The target is a nuclear transport factor 2 family protein from Bacteroidota: MNKMKILTIVLLSLLSCKLSAQQQDKELIKQTIEIYFDGWMTGDTSKIGKVMHSTCNLKTIKENEVVVIDRKSYLSRFKLRPKLENSFGRLISINVTGRTASAKCEIEIPERIFTDYFNMMKLNDEWYIVDKISTNILKIK

The starting design is an 89-residue minibinder: MDKELAEKLVKKLDEIAEQHGVAEDDKADFERMKEVVAAVGDGDEEKVLEAGEGLLSPEDIELLKEAIEAGVPAAKQFVQSLYIANFQH

Modelled complex:
């Protein structure tokens, strides 16, 4: 086997390992986001708070202004309750670079679709939401 | 303008807030949302605009009026979506 074939095999093996690690990170991010969805659907602040980093802010637009809510204020909006009916969380896409990621998500309720863009970081082998920007639209009838 | 339906929707909003929670910092805005719903039922456009300013978009206000005209099930579903969008998301 010549040296060019050996180098090609080594490079392909390294690429395969990198792709497997990235796929594992996407699965871990999905698990973090599913905890957020479940907490949001039930008003469970222990679940929502588990996946939101302490630095996390949530931002939306009202009347051409950015409105910001910190993690503590956001959690104070919730009370444990039965799961919302006819409501669903969906993960649309994930982009991972090292220990940072972005994710596009939707939460659908009967009248509205919320779009969430999460910025996420891996800290101590756990993925956290460190930022959310969001909007909503009324569903097309 | 259906005043009786608007009163039912205000009661529905109170039930939603009791079950879902409303933060202390949101209580004033929650009272304003109830005022908008009541004002729509009264046909008081000046109060709708005053209470809704900076809280509900013109589109949400117009759709609230349409939901009230469409009847009880549509109106209750719509006010729940307004609550979630303003206080839970």
């Amino acid at each position: 086997m010549n040296k060019m074939k050996i180098l090609t095999i080594v490079l392909l093996s390294l690429l395969s390992c990198k792709l497997s690690a990235q796929q594992q990170d996407k699965e871990l991010i999905k698990q973090t986001i599913e905890i957020y969805f479940d907490g949001w659907m039930t008003g469970d602040t222990s679940k929502i708070g588990k996946v939101m980093h302490s630095t996390c802010n949530l931002k939306t637009i009202k009347e051409n202004e950015v409105v910001v809510i910190d993690r503590k204020s956001y959690l104070s909006r919730f009370k444990l309750r039965p799961k919302l009916e006819n409501s669903f969380g969906r993960l649309i896409s994930i982009n991972v670079t090292g220990r940072t990621a972005s994710a596009k998500c939707e939460i659908e309720i009967p009248e509205r679709i919320f779009t969430d863009y999460f910025n996420m970081m891996k800290l101590n082998d756990e993925w956290y939401i460190v930022d959310k920007i969001s909007t909503n639209i009324l569903k097309i009838k | 303008m259906d005043k009786e339906l608007a009163e039912k929707l205000v009661k529905k909003l109170d039930e939603i807030a009791e079950q879902h929670g409303v933060a202390e910092d949101d209580k004033a805005d929650f009272e304003r949302m109830k005022e908008v719903v009541a004002a729509v039922g009264d046909g008081d456009e000046e109060k709708v605009l005053e209470a809704g300013e900076g809280l509900l978009s013109p589109e949400d206000i117009e759709l609230l009026k349409e939901a009230i005209e469409a009847g009880v099930p549509a109106a209750k579903q719509f006010v729940q979506s307004l609550y979630i969008a303003n206080f839970q998301h």

The site combines hydrophobic target residues, including W40, L84, I109, F114 and L138, with charged ones such as K62, R77, K79, R81, E111 and R112. The binder meets it mainly through helix 5, the C-terminal tail and the end of helix 1.

All structures and outcomes here are computed, with nothing measured in a lab. Each mutant is made from the best design so far, called the reference, and its substitutions carry forward only if it ranks higher.

## Mutant 1: D60L and I84Q

Engineered into the starting design, D60L and I84Q greatly loosen predicted binding. In the reference, binder D60 on helix 4 forms a salt bridge with target R112, while I84 on helix 5 nestles among target W40, L84, I109 and F114. The mutant cannot be placed reliably. Losing the charge or putting an amide in a hydrophobic patch could each be responsible.

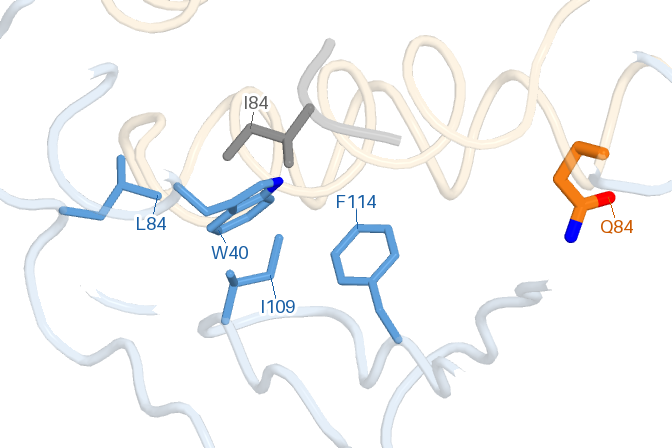
I84Q is laid onto the earlier design's pose, with the old side chain gray, the new one orange, and target W40, L84, I109 and F114 blue. Dashes in these pictures mark polar contacts in a single prediction; a bond that most other predictions lack is treated as absent in the text.

## Mutant 2: G21W and S81Q

For modelled binding, G21W with S81Q is very harmful. The binder's loop residue G21 only grazes target R77 and K79, whereas S81 on helix 5 lies against target E111 and hydrogen-bonds to R112. No dependable pose emerges. Both replacements are larger, so crowding at either position is plausible.

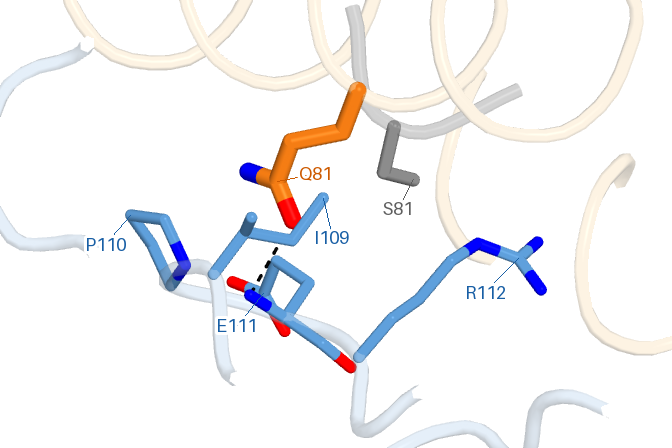
S81Q is shown with target I109, P110, E111 and R112.

## Mutant 3: F78W and I84V

With the reference as the baseline, F78W and I84V lower predicted affinity. On binder helix 5, W78 rests more fully on target E111 and L138 than the phenylalanine does, but V84 no longer reaches target L84. The shorter valine may underfill the hydrophobic patch, though its effect is not isolated.

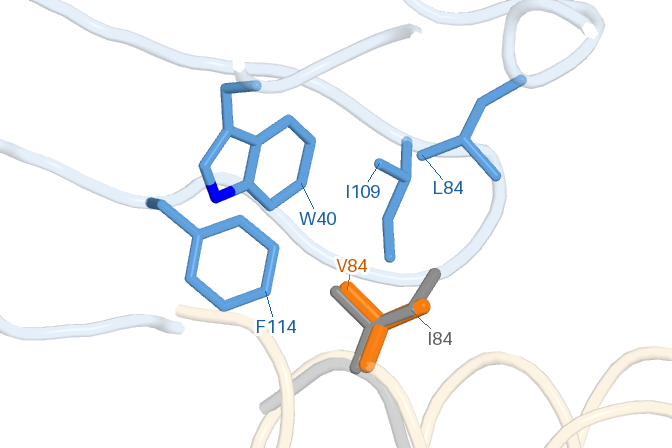
I84V is shown among target W40, L84, I109 and F114.

## Mutant 4: L82F and H89E

Built into the reference, L82F and H89E sharply weaken computed binding and leave the pose uncertain. Beforehand, binder L82 only brushes target R112, while the terminal H89 sits against target W40 and F114 and hydrogen-bonds to D116. A glutamate might be repelled by that aspartate, but L82F may also contribute.

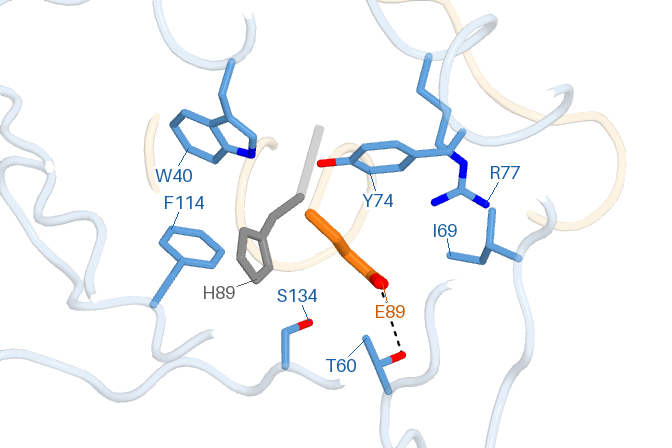
H89E is shown with target residues including W40, Y74, F114 and S134.

## Mutant 5: L55V and L82Y

Predicted binding suffers with L55V and L82Y. Binder loop position 55 loses its faint contact with target K62, and Y82 remains marginal to target R112. Elsewhere, hydrogen bonds shift and binder D60 loses its salt bridge to target R112, so the cost may be indirect.

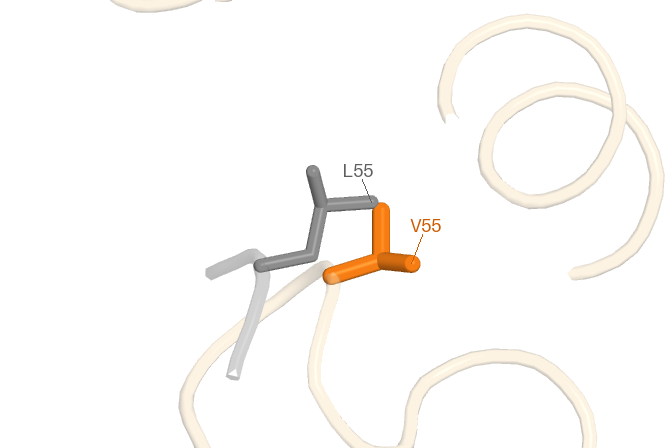
L55V is shown with no target residue close enough to draw.

## Mutant 6: H20F and H89Q

Relative to the reference, H20F and H89Q raise predicted affinity, and both carry forward. On binder helix 1, F20 keeps the backbone pairing with target K79 and the packing against R81, trading a hydrogen bond to R81 for contact with target L84.

Binder Q89 gives up target W40 and D116 but keeps F114, reaches T60 and T135, and hydrogen-bonds to S134 and N136. A nonpolar ring plausibly suits the leucine and arginine stem, and a flexible amide the polar strand, though neither substitution can be credited alone.

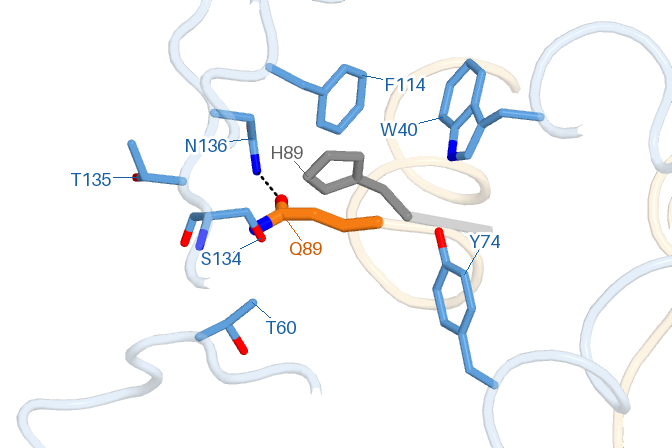
H89Q is shown with target residues including T60, F114, S134, T135 and N136.

## Mutant 7: L55G and D60A

Introduced into the new reference, L55G and D60A loosen modelled binding. Binder position 55 loses a backbone hydrogen bond to target K62, and position 60 loses the salt bridge to target R112. The missing charge is a likely cause, and glycine may also make the loop floppier.

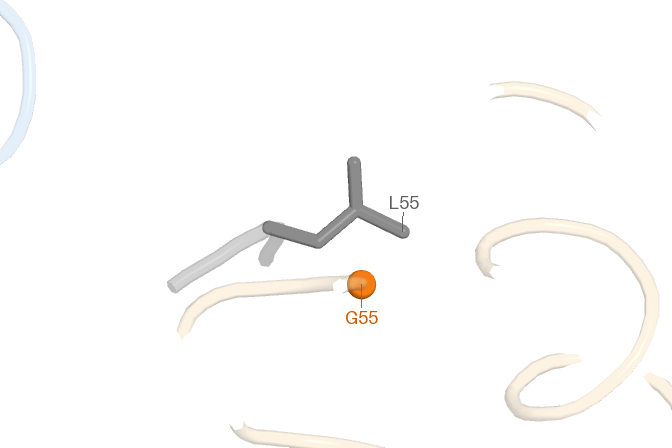
L55G is shown with the old binder laid onto the new pose and no target residue near enough to draw.

## Mutant 8: D60A

For predicted binding, D60A alone is harmful. Alanine cannot pair with target R112, and binder L55 and N86 also lose their hydrogen bonds to target K62. The aspartate therefore appears useful in its own right, perhaps by holding helix 4 against the target.

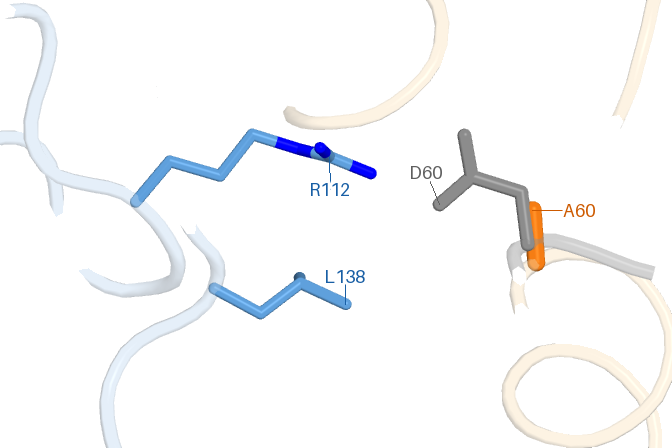
D60A is shown beside target R112 and L138.

## Mutant 9: E18Q and Q88W

Against the reference, E18Q and Q88W greatly lower computed affinity. Binder Q18 keeps the backbone hydrogen bond to target K79 but loses the salt bridge. In the tail, Q88 hydrogen-bonds to target W40, Y74, R77 and R81, whereas W88 only packs, against target W40, F78, R81 and L84. Either loss of polar contact could matter.

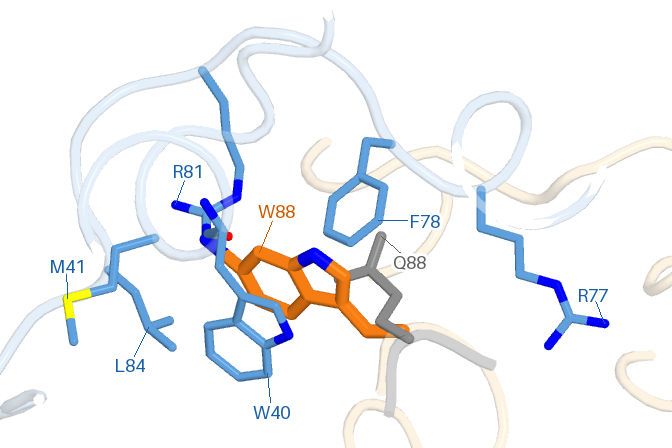
Q88W is shown with target W40, M41, R77, F78, R81 and L84.

## Mutant 10: G54L and F87H

Placed in the reference, G54L and F87H severely weaken predicted binding, with no trustworthy pose. Binder G54 ordinarily makes a backbone hydrogen bond to target E63, and F87 on helix 5 only skims target R77. The loop may need glycine's flexibility, or F87 may support the fold, but the contacts cannot settle this.

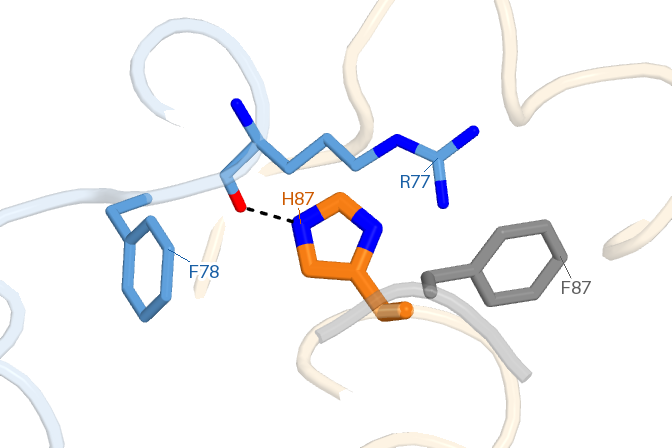
F87H is shown near target R77 and F78.

## Mutant 11: V22L

For modelled binding, V22L is beneficial, and it joins the reference. Neither side chain at this loop position touches the target consistently. Binder Q19 gains packing against target R81, and binder F78 against target L138, while binder G54 and L55 lose their backbone hydrogen bonds to the target. The leucine may act indirectly by adjusting how the binder sits.

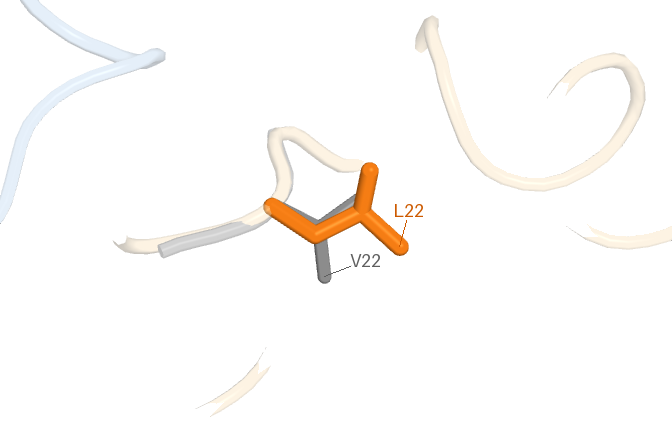
V22L is shown with no target residue within drawing range.

## Mutant 12: F20S and L82F

Compared with the updated reference, F20S and L82F cut predicted affinity steeply. Binder S20 makes backbone hydrogen bonds with target F78 and K79 but loses the ring's packing against target R81 and L84. Binder F82 stays peripheral to target R112. The missing ring is a plausible cause, although L82F is not ruled out.

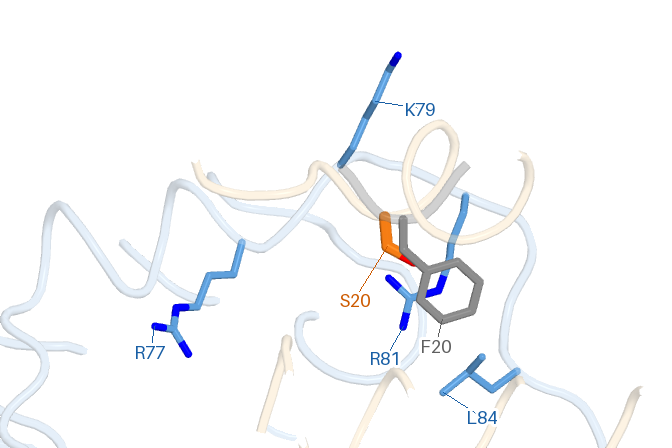
F20S is shown with target R77, K79, R81 and L84.

## Mutant 13: Q88W

Engineered into the reference by itself, Q88W greatly loosens computed binding. The tryptophan lies against target G43, F78 and R81, but the hydrogen bonds to target W40, Y74 and R81 disappear. Neighbouring binder Q89 also loses its packing with target T60 and F114, suggesting that the bulky ring unseats the tail.

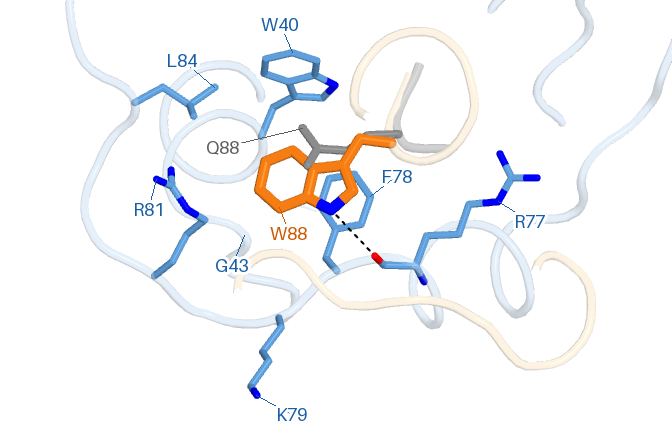
Q88W is shown with target residues including W40, G43, F78 and R81.

## Mutant 14: F78E and L82Q

For predicted binding, F78E with L82Q is very damaging, and no reliable pose results. In the reference, binder F78 rests on target E111 and L138. Glutamate would remove that nonpolar surface and bring like charges together, while glutamine at binder position 82 could disturb the packing of helix 5.

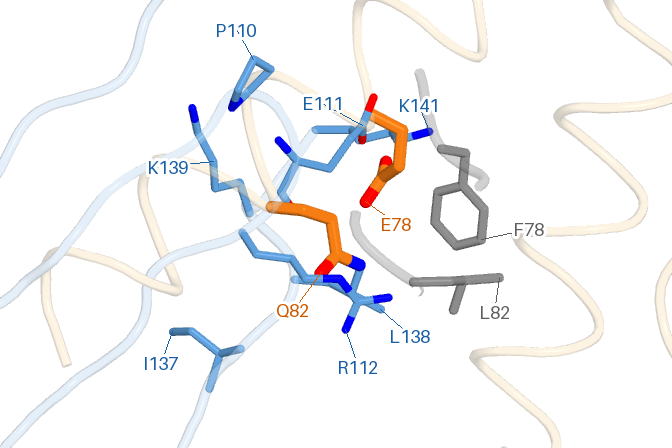
F78E and L82Q are laid onto the earlier design's pose beside target residues including E111, R112 and L138.

## Mutant 15: K12Y and L63A

With the reference as the baseline, K12Y and L63A raise modelled affinity, and both are kept. Binder position 12 on helix 1 has no stable target contact either way, and A63 on helix 4 retains little of leucine's contact with target L138. Binder G54 regains its hydrogen bond to target E63, but other contacts lapse. These changes do not clearly explain the gain.

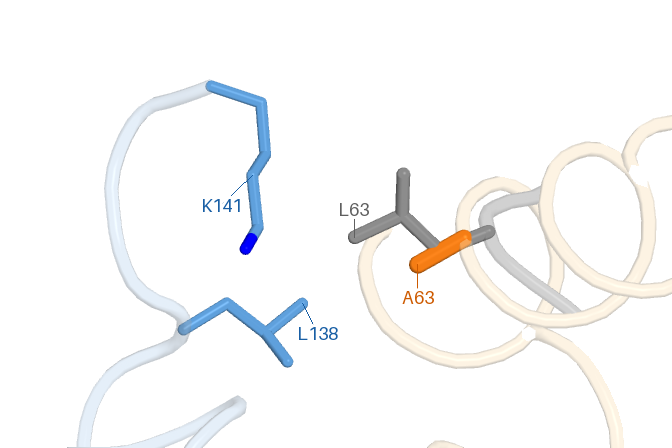
L63A is shown beside target L138 and K141.

## Mutant 16: F78Y

Added to this reference, F78Y roughly preserves predicted binding and is not carried forward. The binder's ring still meets target L138, exchanging packing against E111 for a hydrogen bond to R112. This edge of the site seems to tolerate a hydroxyl.

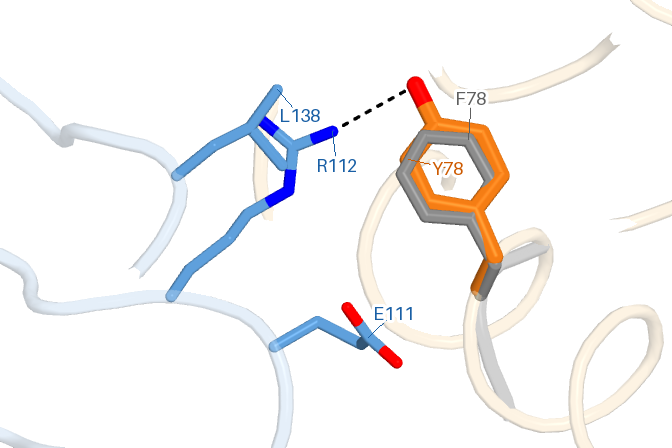
F78Y is shown with target E111, R112 and L138.

## Mutant 17: Q19E and P73E

For computed binding, Q19E and P73E are essentially inconsequential, so the reference stands. Binder position 19 only grazes target K79 through P82 before and after, and position 73 makes no lasting target contact. Neither new glutamate forms a salt bridge with the target, which may explain the indifference.

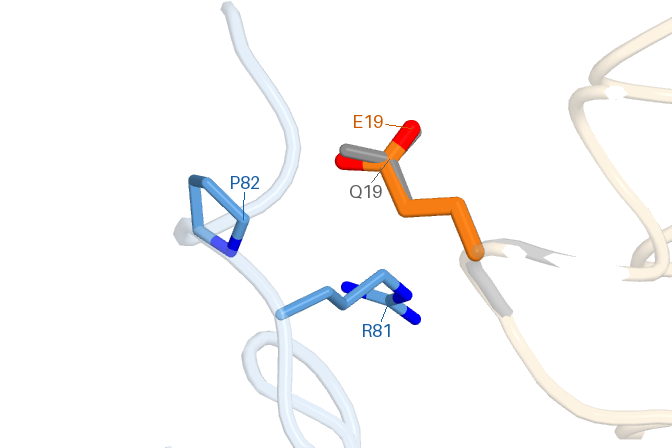
Q19E is shown near target R81 and P82.

## The best design and what the target wants

The best design is mutant 15, which carries K12Y, H20F, V22L, L63A and H89Q and ranks far above the start, with a confidently predicted interface: MDKELAEKLVKYLDEIAEQFGLAEDDKADFERMKEVVAAVGDGDEEKVLEAGEGLLSPEDIEALKEAIEAGVPAAKQFVQSLYIANFQQ

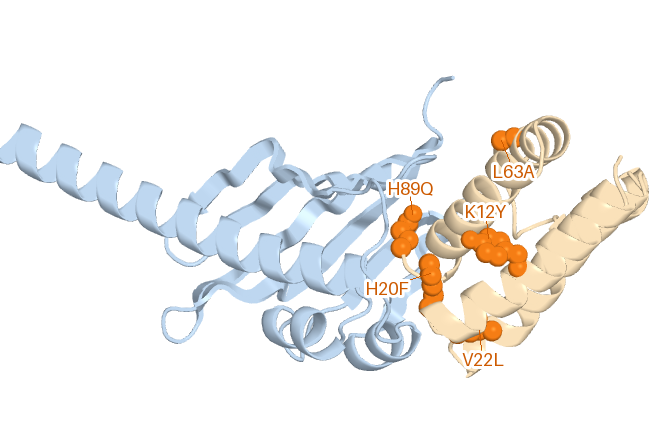
The final complex shows the target in pale blue and the binder in pale orange, with side chains that differ from the start as orange spheres.

The predictions favor a hydrophobic centre with polar anchors around it. Binder I84 fills the patch of target W40, L84, I109 and F114. Binder F20 covers target R81 and L84, and phenylalanine or tyrosine at binder position 78 meets target L138. Target R112 is held by the binder's acidic D60 and small S81, while binder D26 and D29 pair with target R77 and K62, respectively. In the tail, glutamines at 88 and 89 supply hydrogen bonds, and leucine at loop position 22 appears to help indirectly.

Single substitutions argue most directly against removing the acid at binder position 60 or placing tryptophan at 88. With less certainty, paired substitutions argue against a shorter or polar residue at 84, serine at 20, bulk at 21, 54 or 81, acids at 78 or 89, and replacing L55 or L82.